# Designing an antibody Fv against a Microgenomates cysteine methyltransferase

The target is a cysteine methyltransferase from the Microgenomates group, possibly a single domain of the full protein.

Target sequence: MKQLHNKNQEVFNLIARIPKGKVTTYGALASKINTSARAVGTILHSNPDPQRYPCHRVVRSDGSLATGYAFGGKQEQMRKLKEEGVVFKHGRVVL

Starting antibody Fv: VH: EVQLVESGGGLMRPGGSLKLSCAASGFTFSSYFMSWVRQTPEKRLEWVAYINPDGGDTYYADTEKGRFTISRDNAKNTLYLQLSSLKIEDTAMYYCVRGYTSPIFIYYWGQGTSVTVSS VL: DIKMTQSPSSMYASLGERVTFTCKASQDVYGWLSWFQQRPGKSPKTLIYRSDKLADGVPSRFSGSGSGQDYSLTISSLEYEDMGVYFCLQDLDIPLTFGGGTKLELK

This is the structural model for those sequences.
Amino acid sequence: MKQLHNKNQEVFNLIARIPKGKVTTYGALASKINTSARAVGTILHSNPDPQRYPCHRVVRSDGSLATGYAFGGKQEQMRKLKEEGVVFKHGRVVL
Amino acid sequence: EVQLVESGGGLMRPGGSLKLSCAASGFTFSSYFMSWVRQTPEKRLEWVAYINPDGGDTYYADTEKGRFTISRDNAKNTLYLQLSSLKIEDTAMYYCVRGYTSPIFIYYWGQGTSVTVSS
Amino acid sequence: DIKMTQSPSSMYASLGERVTFTCKASQDVYGWLSWFQQRPGKSPKTLIYRSDKLADGVPSRFSGSGSGQDYSLTISSLEYEDMGVYFCLQDLDIPLTFGGGTKLELK
């Protein structure tokens, strides 16, 4: 019997490939798995292992951070990104 | 020992161009963000630009973006700043600055090279 | 842009005194703040990064503190070599912005 494969694991596998100092957007991920940016946000909120699946590297298309980052909120996401060398201008990641 | 030696400063007229260089030694140059910071005659410090380790991403103070270009040659361990369309207010001591761990961009300072723009 | 305000612009102190410099940001900088010393005729030298971390080779009499918009640099016991100008910098956001500096002179 084949194991069922789901969109959650596809998203987590994609973000596992994002290197330190780089980001992607909810929209870019959504396009790759044929779903909505809102659905990607819901999936990322359920992240079982933030060390393996760096969801902090996912930002909005305008570079802003989502208020609902599950592992410490917006300020903690910003801190993680800055420690990885991501640059901010006026509170937004420079894309 | 980290060493940063700037050169290429001088006396220029408004509208001129000048290329500053910074020779780096004592560390793995290609692993660090590099910056230019200037100090005006009034002693104010102003960030000018920085560049990521591989040279692919550059960031500028808004007022300098169209006139100045930061670049690096990792094979020569050299940082550059091309100054174009010079103005009197560009008169300053220009410092080459190395980062520290990746989130800290302003950490090791060079000796500076002087640029004077006057008519 | 984040404005950094340092006051006073100058101060005098005696050897052995405790000296405190202050720096106020126009918005929360979340501890992304550095302190620099510039001795007369020299280039700046980093003293503190990340608001409270001592830079390599800096004497332990220097310390940094603060949070939010309000940050301080303290010299626990002033020494002759500490004369110069002290600058703060926020490195949360580009453009990176410096305070105007505070000049320290010995009595």

The site lies mainly near the target's C-terminus. It has a helical part (Gln75, Met78, Arg79, Lys82 and Glu83) and a loop part (Gly85, Val87, Phe88, Lys89, His90, Gly91 and Val94, joined by Lys22).

Antibody residues carry the prefix H: for the heavy chain or L: for the light chain and are numbered sequentially along each. Residues without a prefix belong to the target. All structures here are predicted, and every verdict on binding is computed from them, not measured. Each step is made on the running best and compared with it, beginning with the starting design.

## 1. Tyrosine in place of L:Ile94

L:Ile94, in CDR-L3, rests against Val87 and Lys89 and forms a backbone-to-backbone hydrogen bond with Phe88. With tyrosine here, the modelled interface deteriorates sharply, and the swap is dropped. No reliable bound arrangement emerges. The ring may be too large for a spot where the two backbones come so close.

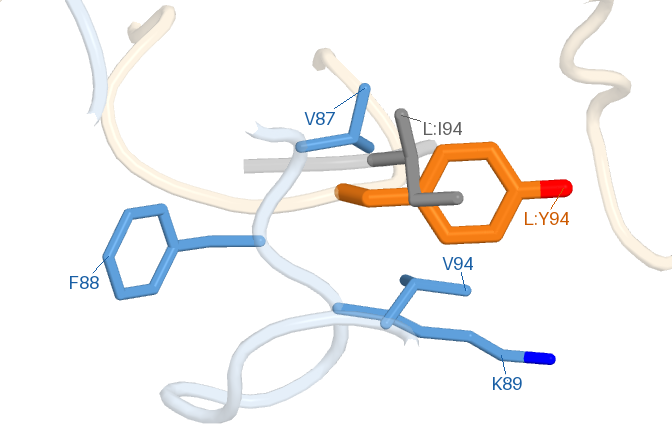
Tyrosine in place of L:Ile94 near Val87, Phe88, Lys89 and Val94, with the old side chain gray, the new one orange and target residues blue. These views use one predicted model apiece and draw its polar contacts as dashes; the text counts only contacts that most of the models share.

## 2. Tyrosine in place of H:Phe33, phenylalanine in place of H:Asp57

H:Phe33 in CDR-H1 only grazes Gly85, while H:Asp57 in CDR-H2 forms a salt bridge with Lys22. Predicted binding is reduced, so neither swap is kept. H:Tyr33 grazes Gly85 as before, and H:Phe57 hardly reaches Lys22. The lost charge pair is the likelier cause, though this step cannot separate the swaps.

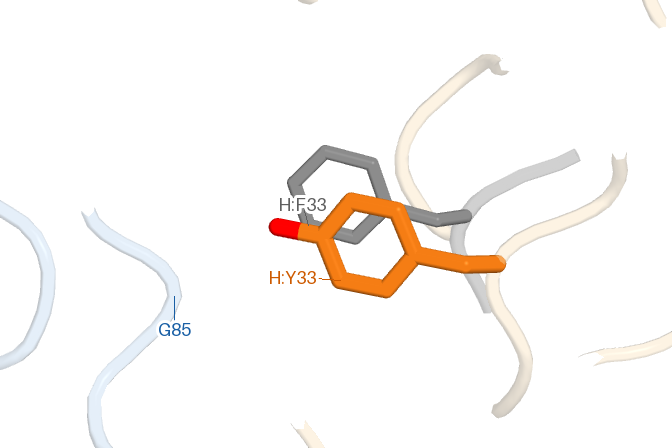
Tyrosine in place of H:Phe33, shown with Gly85.

## 3. Phenylalanine in place of L:Tyr30

L:Tyr30 in CDR-L1 lies against Gln75. Removing its hydroxyl leaves predicted binding essentially unchanged, and the running best stands. The phenylalanine meets Gln75 too, suggesting that the ring supplies the contact. Elsewhere, the salt bridge from L:Arg50 to Glu83 disappears without an evident net cost.

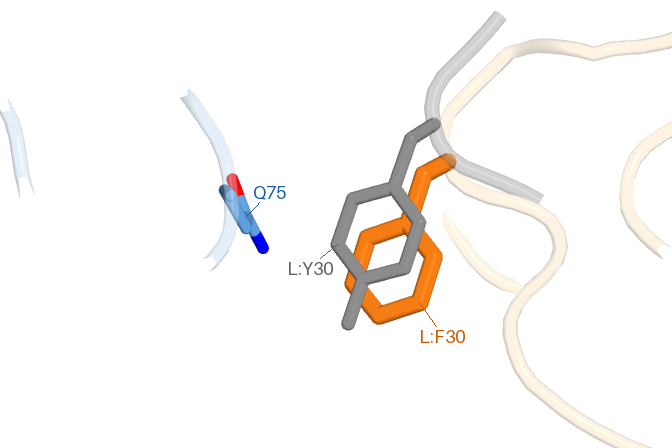
Phenylalanine in place of L:Tyr30, beside Gln75.

## 4. Tryptophan in place of L:Ile94

This swap puts the largest side chain where isoleucine touches Val87 and Lys89 and bonds to the Phe88 backbone. The variant is predicted to bind far more weakly and is discarded. As with tyrosine, the complex cannot be modelled with confidence, which supports the idea that a bulky ring has too little room.

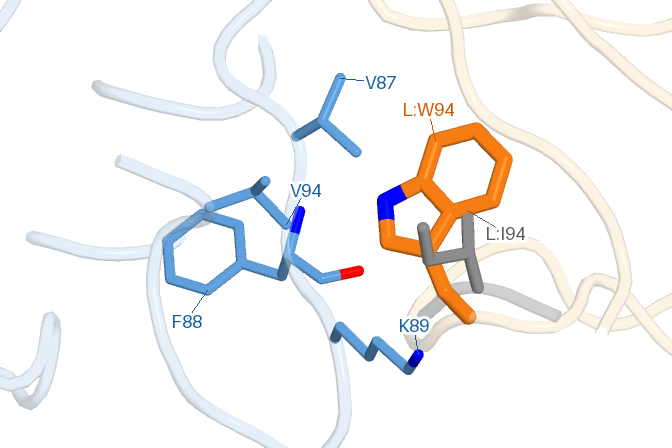
Tryptophan in place of L:Ile94, laid onto the earlier design's pose near Val87, Phe88, Lys89 and Val94.

## 5. Arginine in place of H:Tyr59, leucine in place of L:Pro95

H:Tyr59 in CDR-H2 covers Val87 and Val94, whereas L:Pro95 in CDR-L3 has no consistent target contact. The modelled interface deteriorates severely, and the pair is rejected. There is no dependable structure to inspect. Arginine brings charge to a hydrophobic patch, and losing proline could loosen CDR-L3; either or both may be responsible.

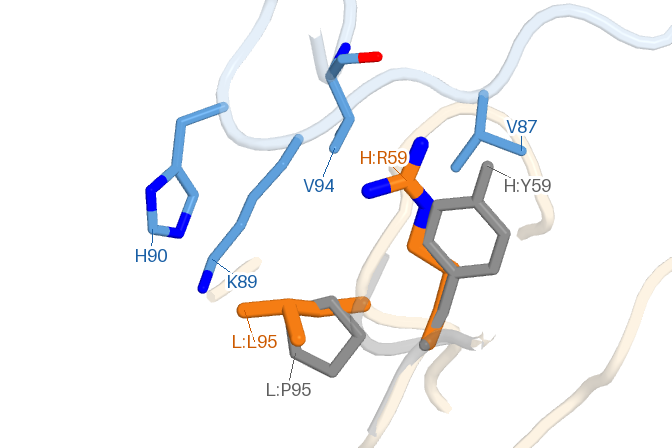
Arginine in place of H:Tyr59 and leucine in place of L:Pro95, laid onto the earlier design's pose near Val87, Lys89, His90 and Val94.

## 6. Tryptophan in place of L:Asp93, glycine in place of L:Ile94

L:Asp93 sits against Phe88, Lys89 and His90 and hydrogen-bonds to the backbone of His90 and Gly91. Its neighbour L:Ile94 touches Val87 and Lys89 and pairs with the Phe88 backbone. Predicted binding is greatly reduced, and the running best stays. The model finds no convincing placement. The pair removes both a small hydrogen-bond acceptor and a hydrophobic side chain from this loop, so the blame cannot be divided.

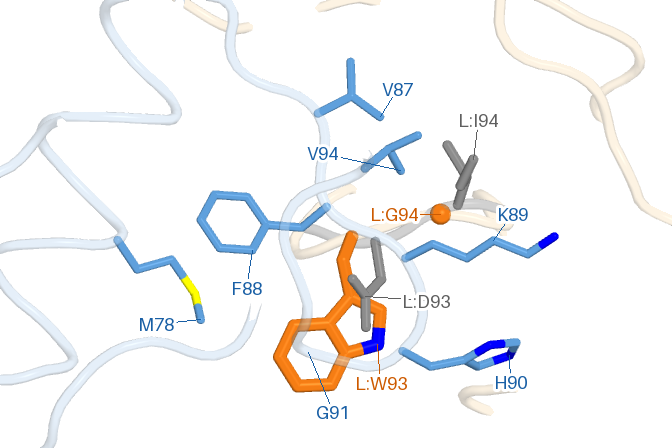
Tryptophan in place of L:Asp93 and glycine in place of L:Ile94, with Met78, Val87 to Gly91, and Val94.

## 7. Glutamate in place of H:Pro103

H:Pro103 in CDR-H3 presses against Lys82 and Glu83. With glutamate, the design is predicted to bind much more weakly, and the swap is set aside. The bound position becomes uncertain. One plausible reason is that a carboxylate here is repelled by Glu83, despite the lysine nearby.

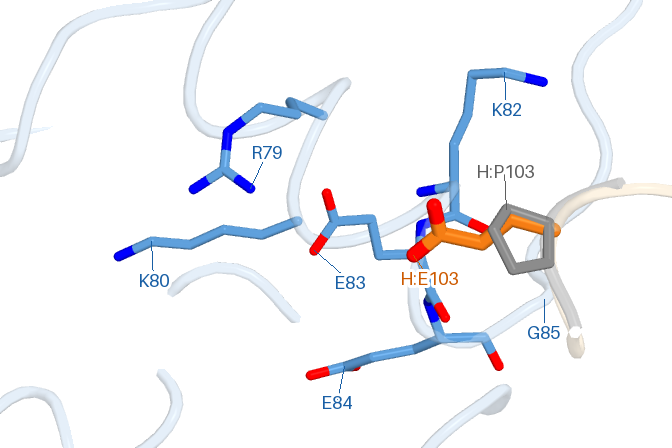
Glutamate in place of H:Pro103, laid onto the earlier design's pose near Arg79, Lys80 and Lys82 to Gly85.

## 8. Phenylalanine in place of L:Leu92

L:Leu92 in CDR-L3 leans on Lys82 and hydrogen-bonds to it through its own backbone. The modelled interface deteriorates, so leucine stays. Phenylalanine keeps those contacts and reaches Met78, as L:Tyr30 now does too. However, H:Ser102 loses its hydrogen bond to the Glu83 backbone, and L:Trp32 leaves Arg79. The larger ring may shift the antibody along the helix, with no net benefit from the added packing.

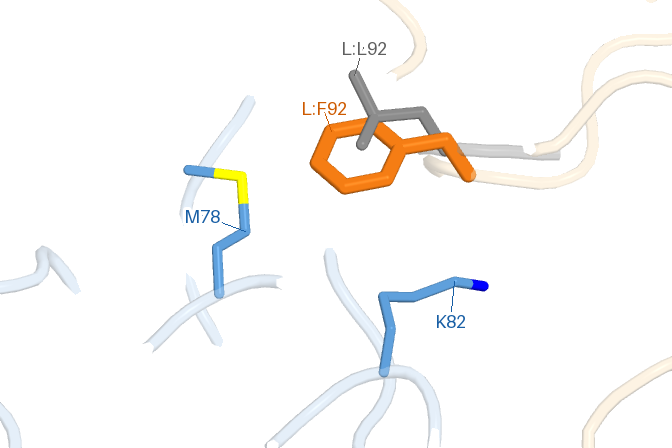
Phenylalanine in place of L:Leu92, beside Met78 and Lys82.

## 9. Glutamine in place of L:Ile94

Here a flexible, polar side chain replaces the isoleucine that meets Val87, Lys89 and the Phe88 backbone. Predicted binding is reduced, and the swap is not kept. Glutamine preserves those contacts, and L:Tyr30 and L:Leu92 reach Met78, but H:Tyr50 comes off Val87 and L:Asp93 stops packing against Phe88. An amide seems to fit the space while making a poorer partner for valine.

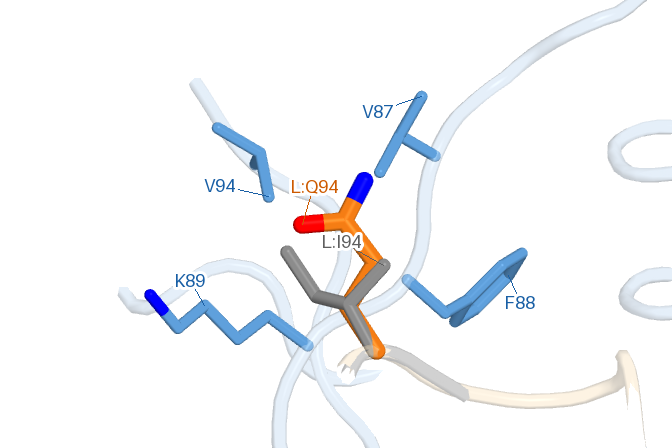
Glutamine in place of L:Ile94, with Val87, Phe88, Lys89 and Val94.

## 10. Tyrosine in place of H:Phe33

H:Phe33, which just brushes Gly85, is now changed alone. Predicted binding is about the same, so the running best keeps phenylalanine. Tyrosine makes the same faint contact, and its hydroxyl appears to add nothing. This points to the replacement of H:Asp57 as the costly swap in step 2.

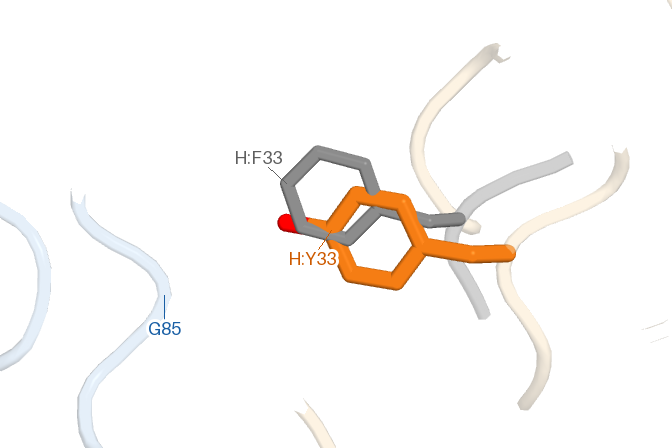
Tyrosine in place of H:Phe33, next to Gly85.

## 11. Serine in place of L:Arg50, lysine in place of L:Pro95

L:Arg50 in CDR-L2 forms a salt bridge with Glu83, and L:Pro95 makes no lasting contact with the target. The variant is predicted to bind far more weakly and goes no further. It yields no trustworthy complex. Serine cannot replace the charge pair, yet step 3 lost that bridge harmlessly. Losing the proline may therefore matter, as in step 5, although neither step isolates it.

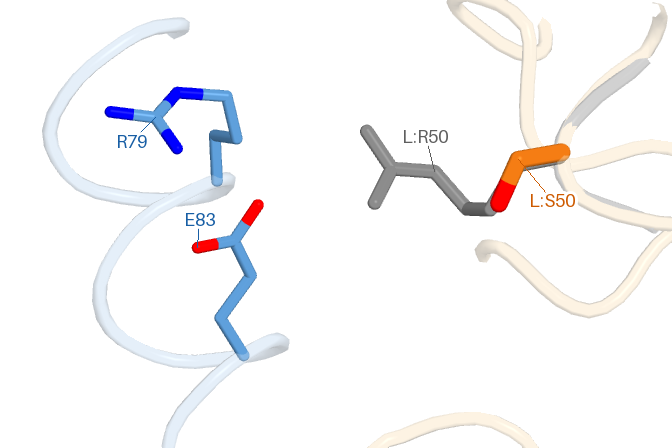
Serine in place of L:Arg50, laid onto the earlier design's pose near Arg79 and Glu83.

## 12. Glycine in place of H:Pro103

This swap removes the proline ring that lies against Lys82 and Glu83. The modelled interface improves, and the variant becomes the running best. H:Gly103 forms a backbone-to-backbone hydrogen bond with Glu83, and L:Trp32 gains contact with that residue too. In exchange, H:Ser102 loses its bond to the Glu83 backbone, L:Asp1 its bond to His90, and L:Trp32 its contact with Arg79.

Unlike proline, glycine has a backbone NH to donate. It also has no side chain, which probably lets the loop approach the end of the helix without the charge that glutamate brought.

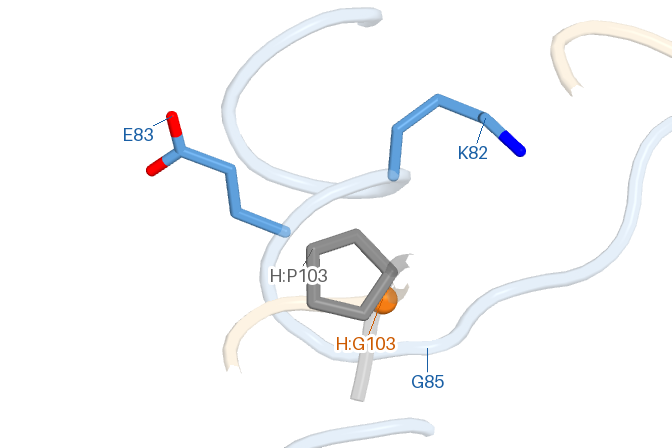
Glycine in place of H:Pro103, with Lys82, Glu83 and Gly85.

## 13. Tyrosine in place of both H:Phe33 and H:Gly103

H:Phe33 skims Gly85, and H:Gly103 makes the backbone bond to Glu83. With both tyrosines, predicted binding is reduced, and the design from step 12 remains the running best. H:Tyr33 still skims Gly85, while H:Tyr103 lies against Glu83 without the backbone bond. H:Ser102 regains its bond to the Glu83 backbone, but H:Tyr59 loses Val94. Since the swap at H:33 was neutral alone, bulk at H:103 is the likelier problem.

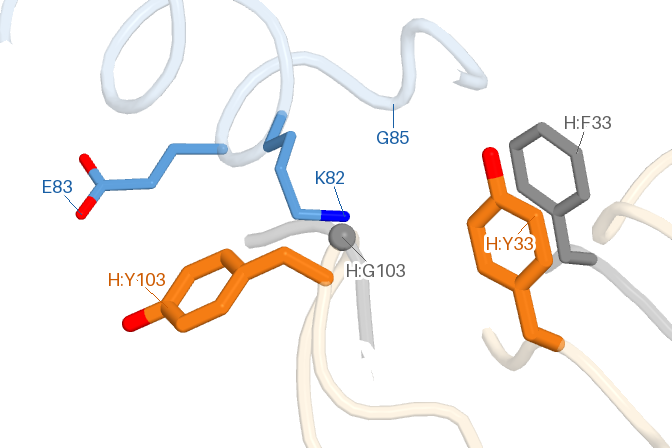
Tyrosine in place of H:Gly103 and H:Phe33, with Lys82, Glu83 and Gly85.

## 14. Methionine in place of H:Phe105

In the running best, H:Phe105 of CDR-H3 rests on Gly85. The methionine variant is predicted to bind more tightly and is carried forward. It touches the same residue, so the contacts do not explain the gain. A flexible hydrophobic chain may simply settle against the exposed glycine backbone more easily than a rigid ring.

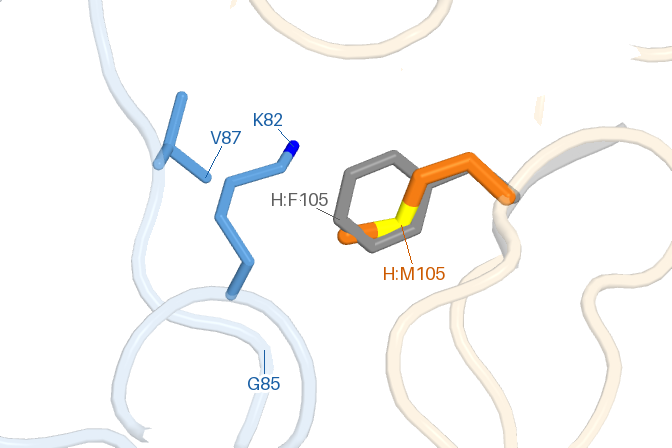
Methionine in place of H:Phe105, near Lys82, Gly85 and Val87.

## 15. Serine in place of H:Tyr59

H:Tyr59 spans Val87 and Val94. On shortening it to serine, the modelled interface deteriorates markedly, so tyrosine is retained. Serine has no stable hold on the target. The salt bridges from H:Asp57 to Lys22 and from H:Asp62 to Lys89 also vanish, along with the H:Gly103 bond to Glu83, while L:Leu92 gains packing against Lys82. Such widespread losses suggest that the ring helps seat the whole heavy chain.

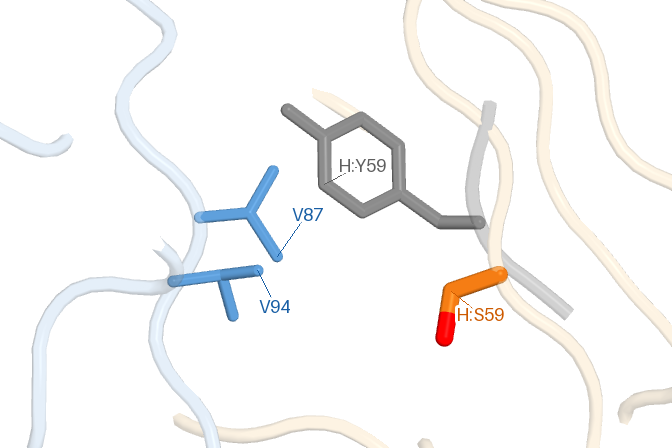
Serine in place of H:Tyr59, with Val87 and Val94.

## 16. Phenylalanine in place of H:Tyr50, glycine in place of H:Ser102

H:Tyr50 in CDR-H2 contacts Val87, and H:Ser102 in CDR-H3 now sits against Glu83. Predicted binding is improved, and both swaps enter the running best. H:Phe50 stays on Val87, while H:Gly102 only brushes Lys82 and Glu83. A less polar ring may suit the valine, or another glycine may ease the loop's fit. The contacts show no clear gain, and neither swap can be credited alone.

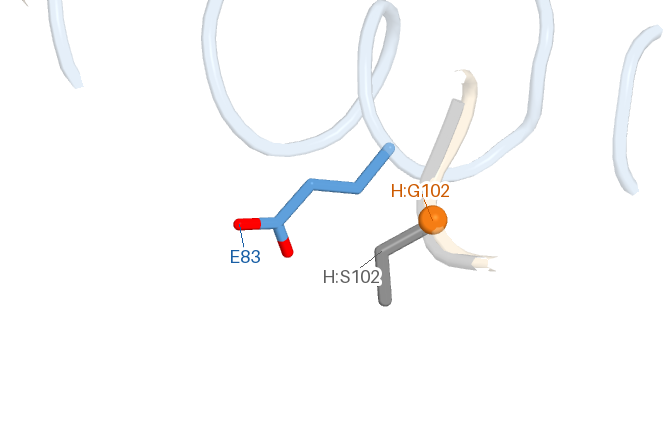
Glycine in place of H:Ser102, beside Glu83.

## 17. Arginine in place of H:Tyr59

The tyrosine covering Val87 and Val94 is changed to arginine, this time with L:Pro95 intact. The design is predicted to bind much more weakly, and the swap is rejected. Arginine reaches Val94 but not Val87. H:Asp57 loses its salt bridge with Lys22, and both the L:Asp1 hydrogen bond and the L:Asp93 packing at His90 disappear. Taken with serine, this suggests that the valines need a broad hydrophobic face, which length alone cannot supply.

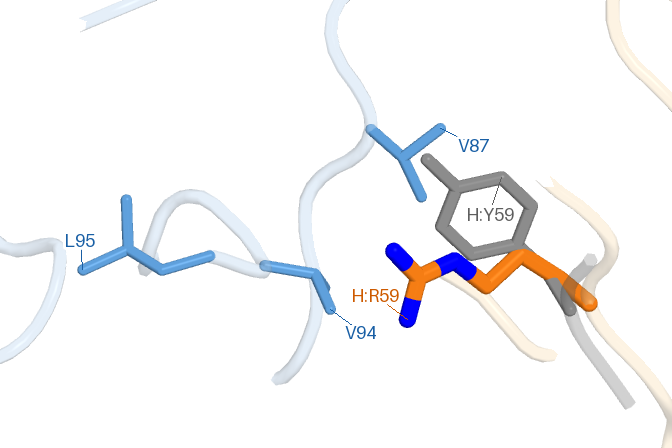
Arginine in place of H:Tyr59, near Val87, Val94 and Leu95.

## 18. Glutamine in place of L:Ile94

The swap from step 9 is repeated on the current running best, where isoleucine still touches Val87 and Lys89 and bonds to the Phe88 backbone. Predicted binding is sharply reduced, and isoleucine stays. Glutamine keeps the backbone pairing and the Lys89 contact, and adds hydrogen bonding and packing at Phe88, but leaves Val87. L:Leu92 gains packing against Lys82 as L:Tyr30 loses Met78. The extra polar contact apparently cannot make up for isoleucine's hydrophobic fit.

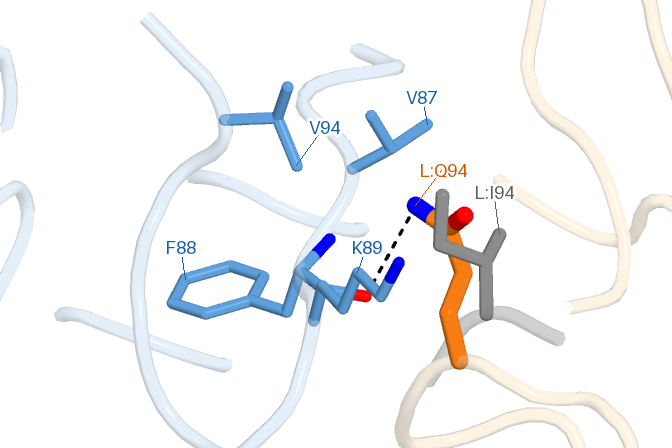
Glutamine in place of L:Ile94, shown with Val87, Phe88, Lys89 and Val94.

## The best design

The design from step 16 is the best overall. It carries H:Phe50, H:Gly102, H:Gly103 and H:Met105, with the light chain unchanged. It is predicted to bind far more tightly than the start, and its interface is modelled with confidence.

Final sequence: VH: EVQLVESGGGLMRPGGSLKLSCAASGFTFSSYFMSWVRQTPEKRLEWVAFINPDGGDTYYADTEKGRFTISRDNAKNTLYLQLSSLKIEDTAMYYCVRGYTGGIMIYYWGQGTSVTVSS VL: DIKMTQSPSSMYASLGERVTFTCKASQDVYGWLSWFQQRPGKSPKTLIYRSDKLADGVPSRFSGSGSGQDYSLTISSLEYEDMGVYFCLQDLDIPLTFGGGTKLELK

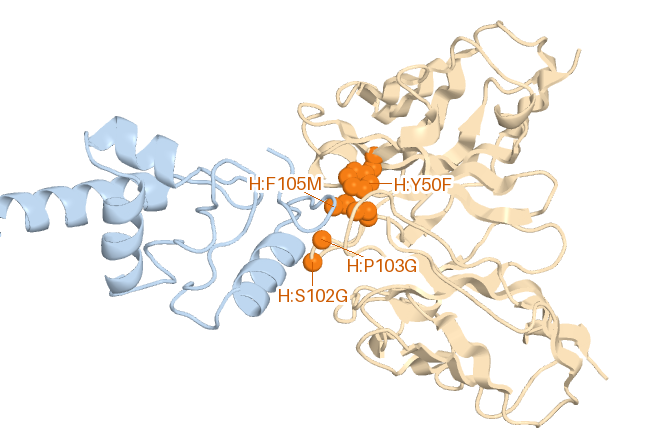
The whole final complex, with the target pale blue, the binder pale orange and the side chains that differ from the start as orange spheres.

## What this target wants from a binder

The predictions favor hydrophobic cover over Val87 and Val94. That means an aromatic ring at H:59, where tyrosine outperforms serine and arginine, and a compact hydrophobic side chain at L:94, where isoleucine outperforms large rings and glutamine. H:Phe50 completes the cover on Val87.

Near Glu83 and Gly85, the models prefer a flexible CDR-H3, with glycine at H:103 for a close backbone hydrogen bond and methionine at H:105. Glycine at H:102 is supported only together with H:Phe50. Along the helix, L:Tyr30, L:Trp32 and L:Leu92 provide packing, while the backbones of L:Asp91 and L:Leu92 bond to Lys82.

Polar contacts surround this core. H:Asp57 pairs with Lys22, H:Asp62 with Lys89 and L:Arg50 with Glu83, while L:Asp93 bonds to the backbone from Lys89 to Gly91. Of these, the case for an acid at H:57 is clearest, and the others are not tested singly.

The predictions argue against glutamate or a bulky ring at H:103 and against phenylalanine at L:92. They also urge caution in replacing L:Pro95, though it is only changed in pairs. A hydroxyl added at H:33 or removed at L:30 makes little predicted difference.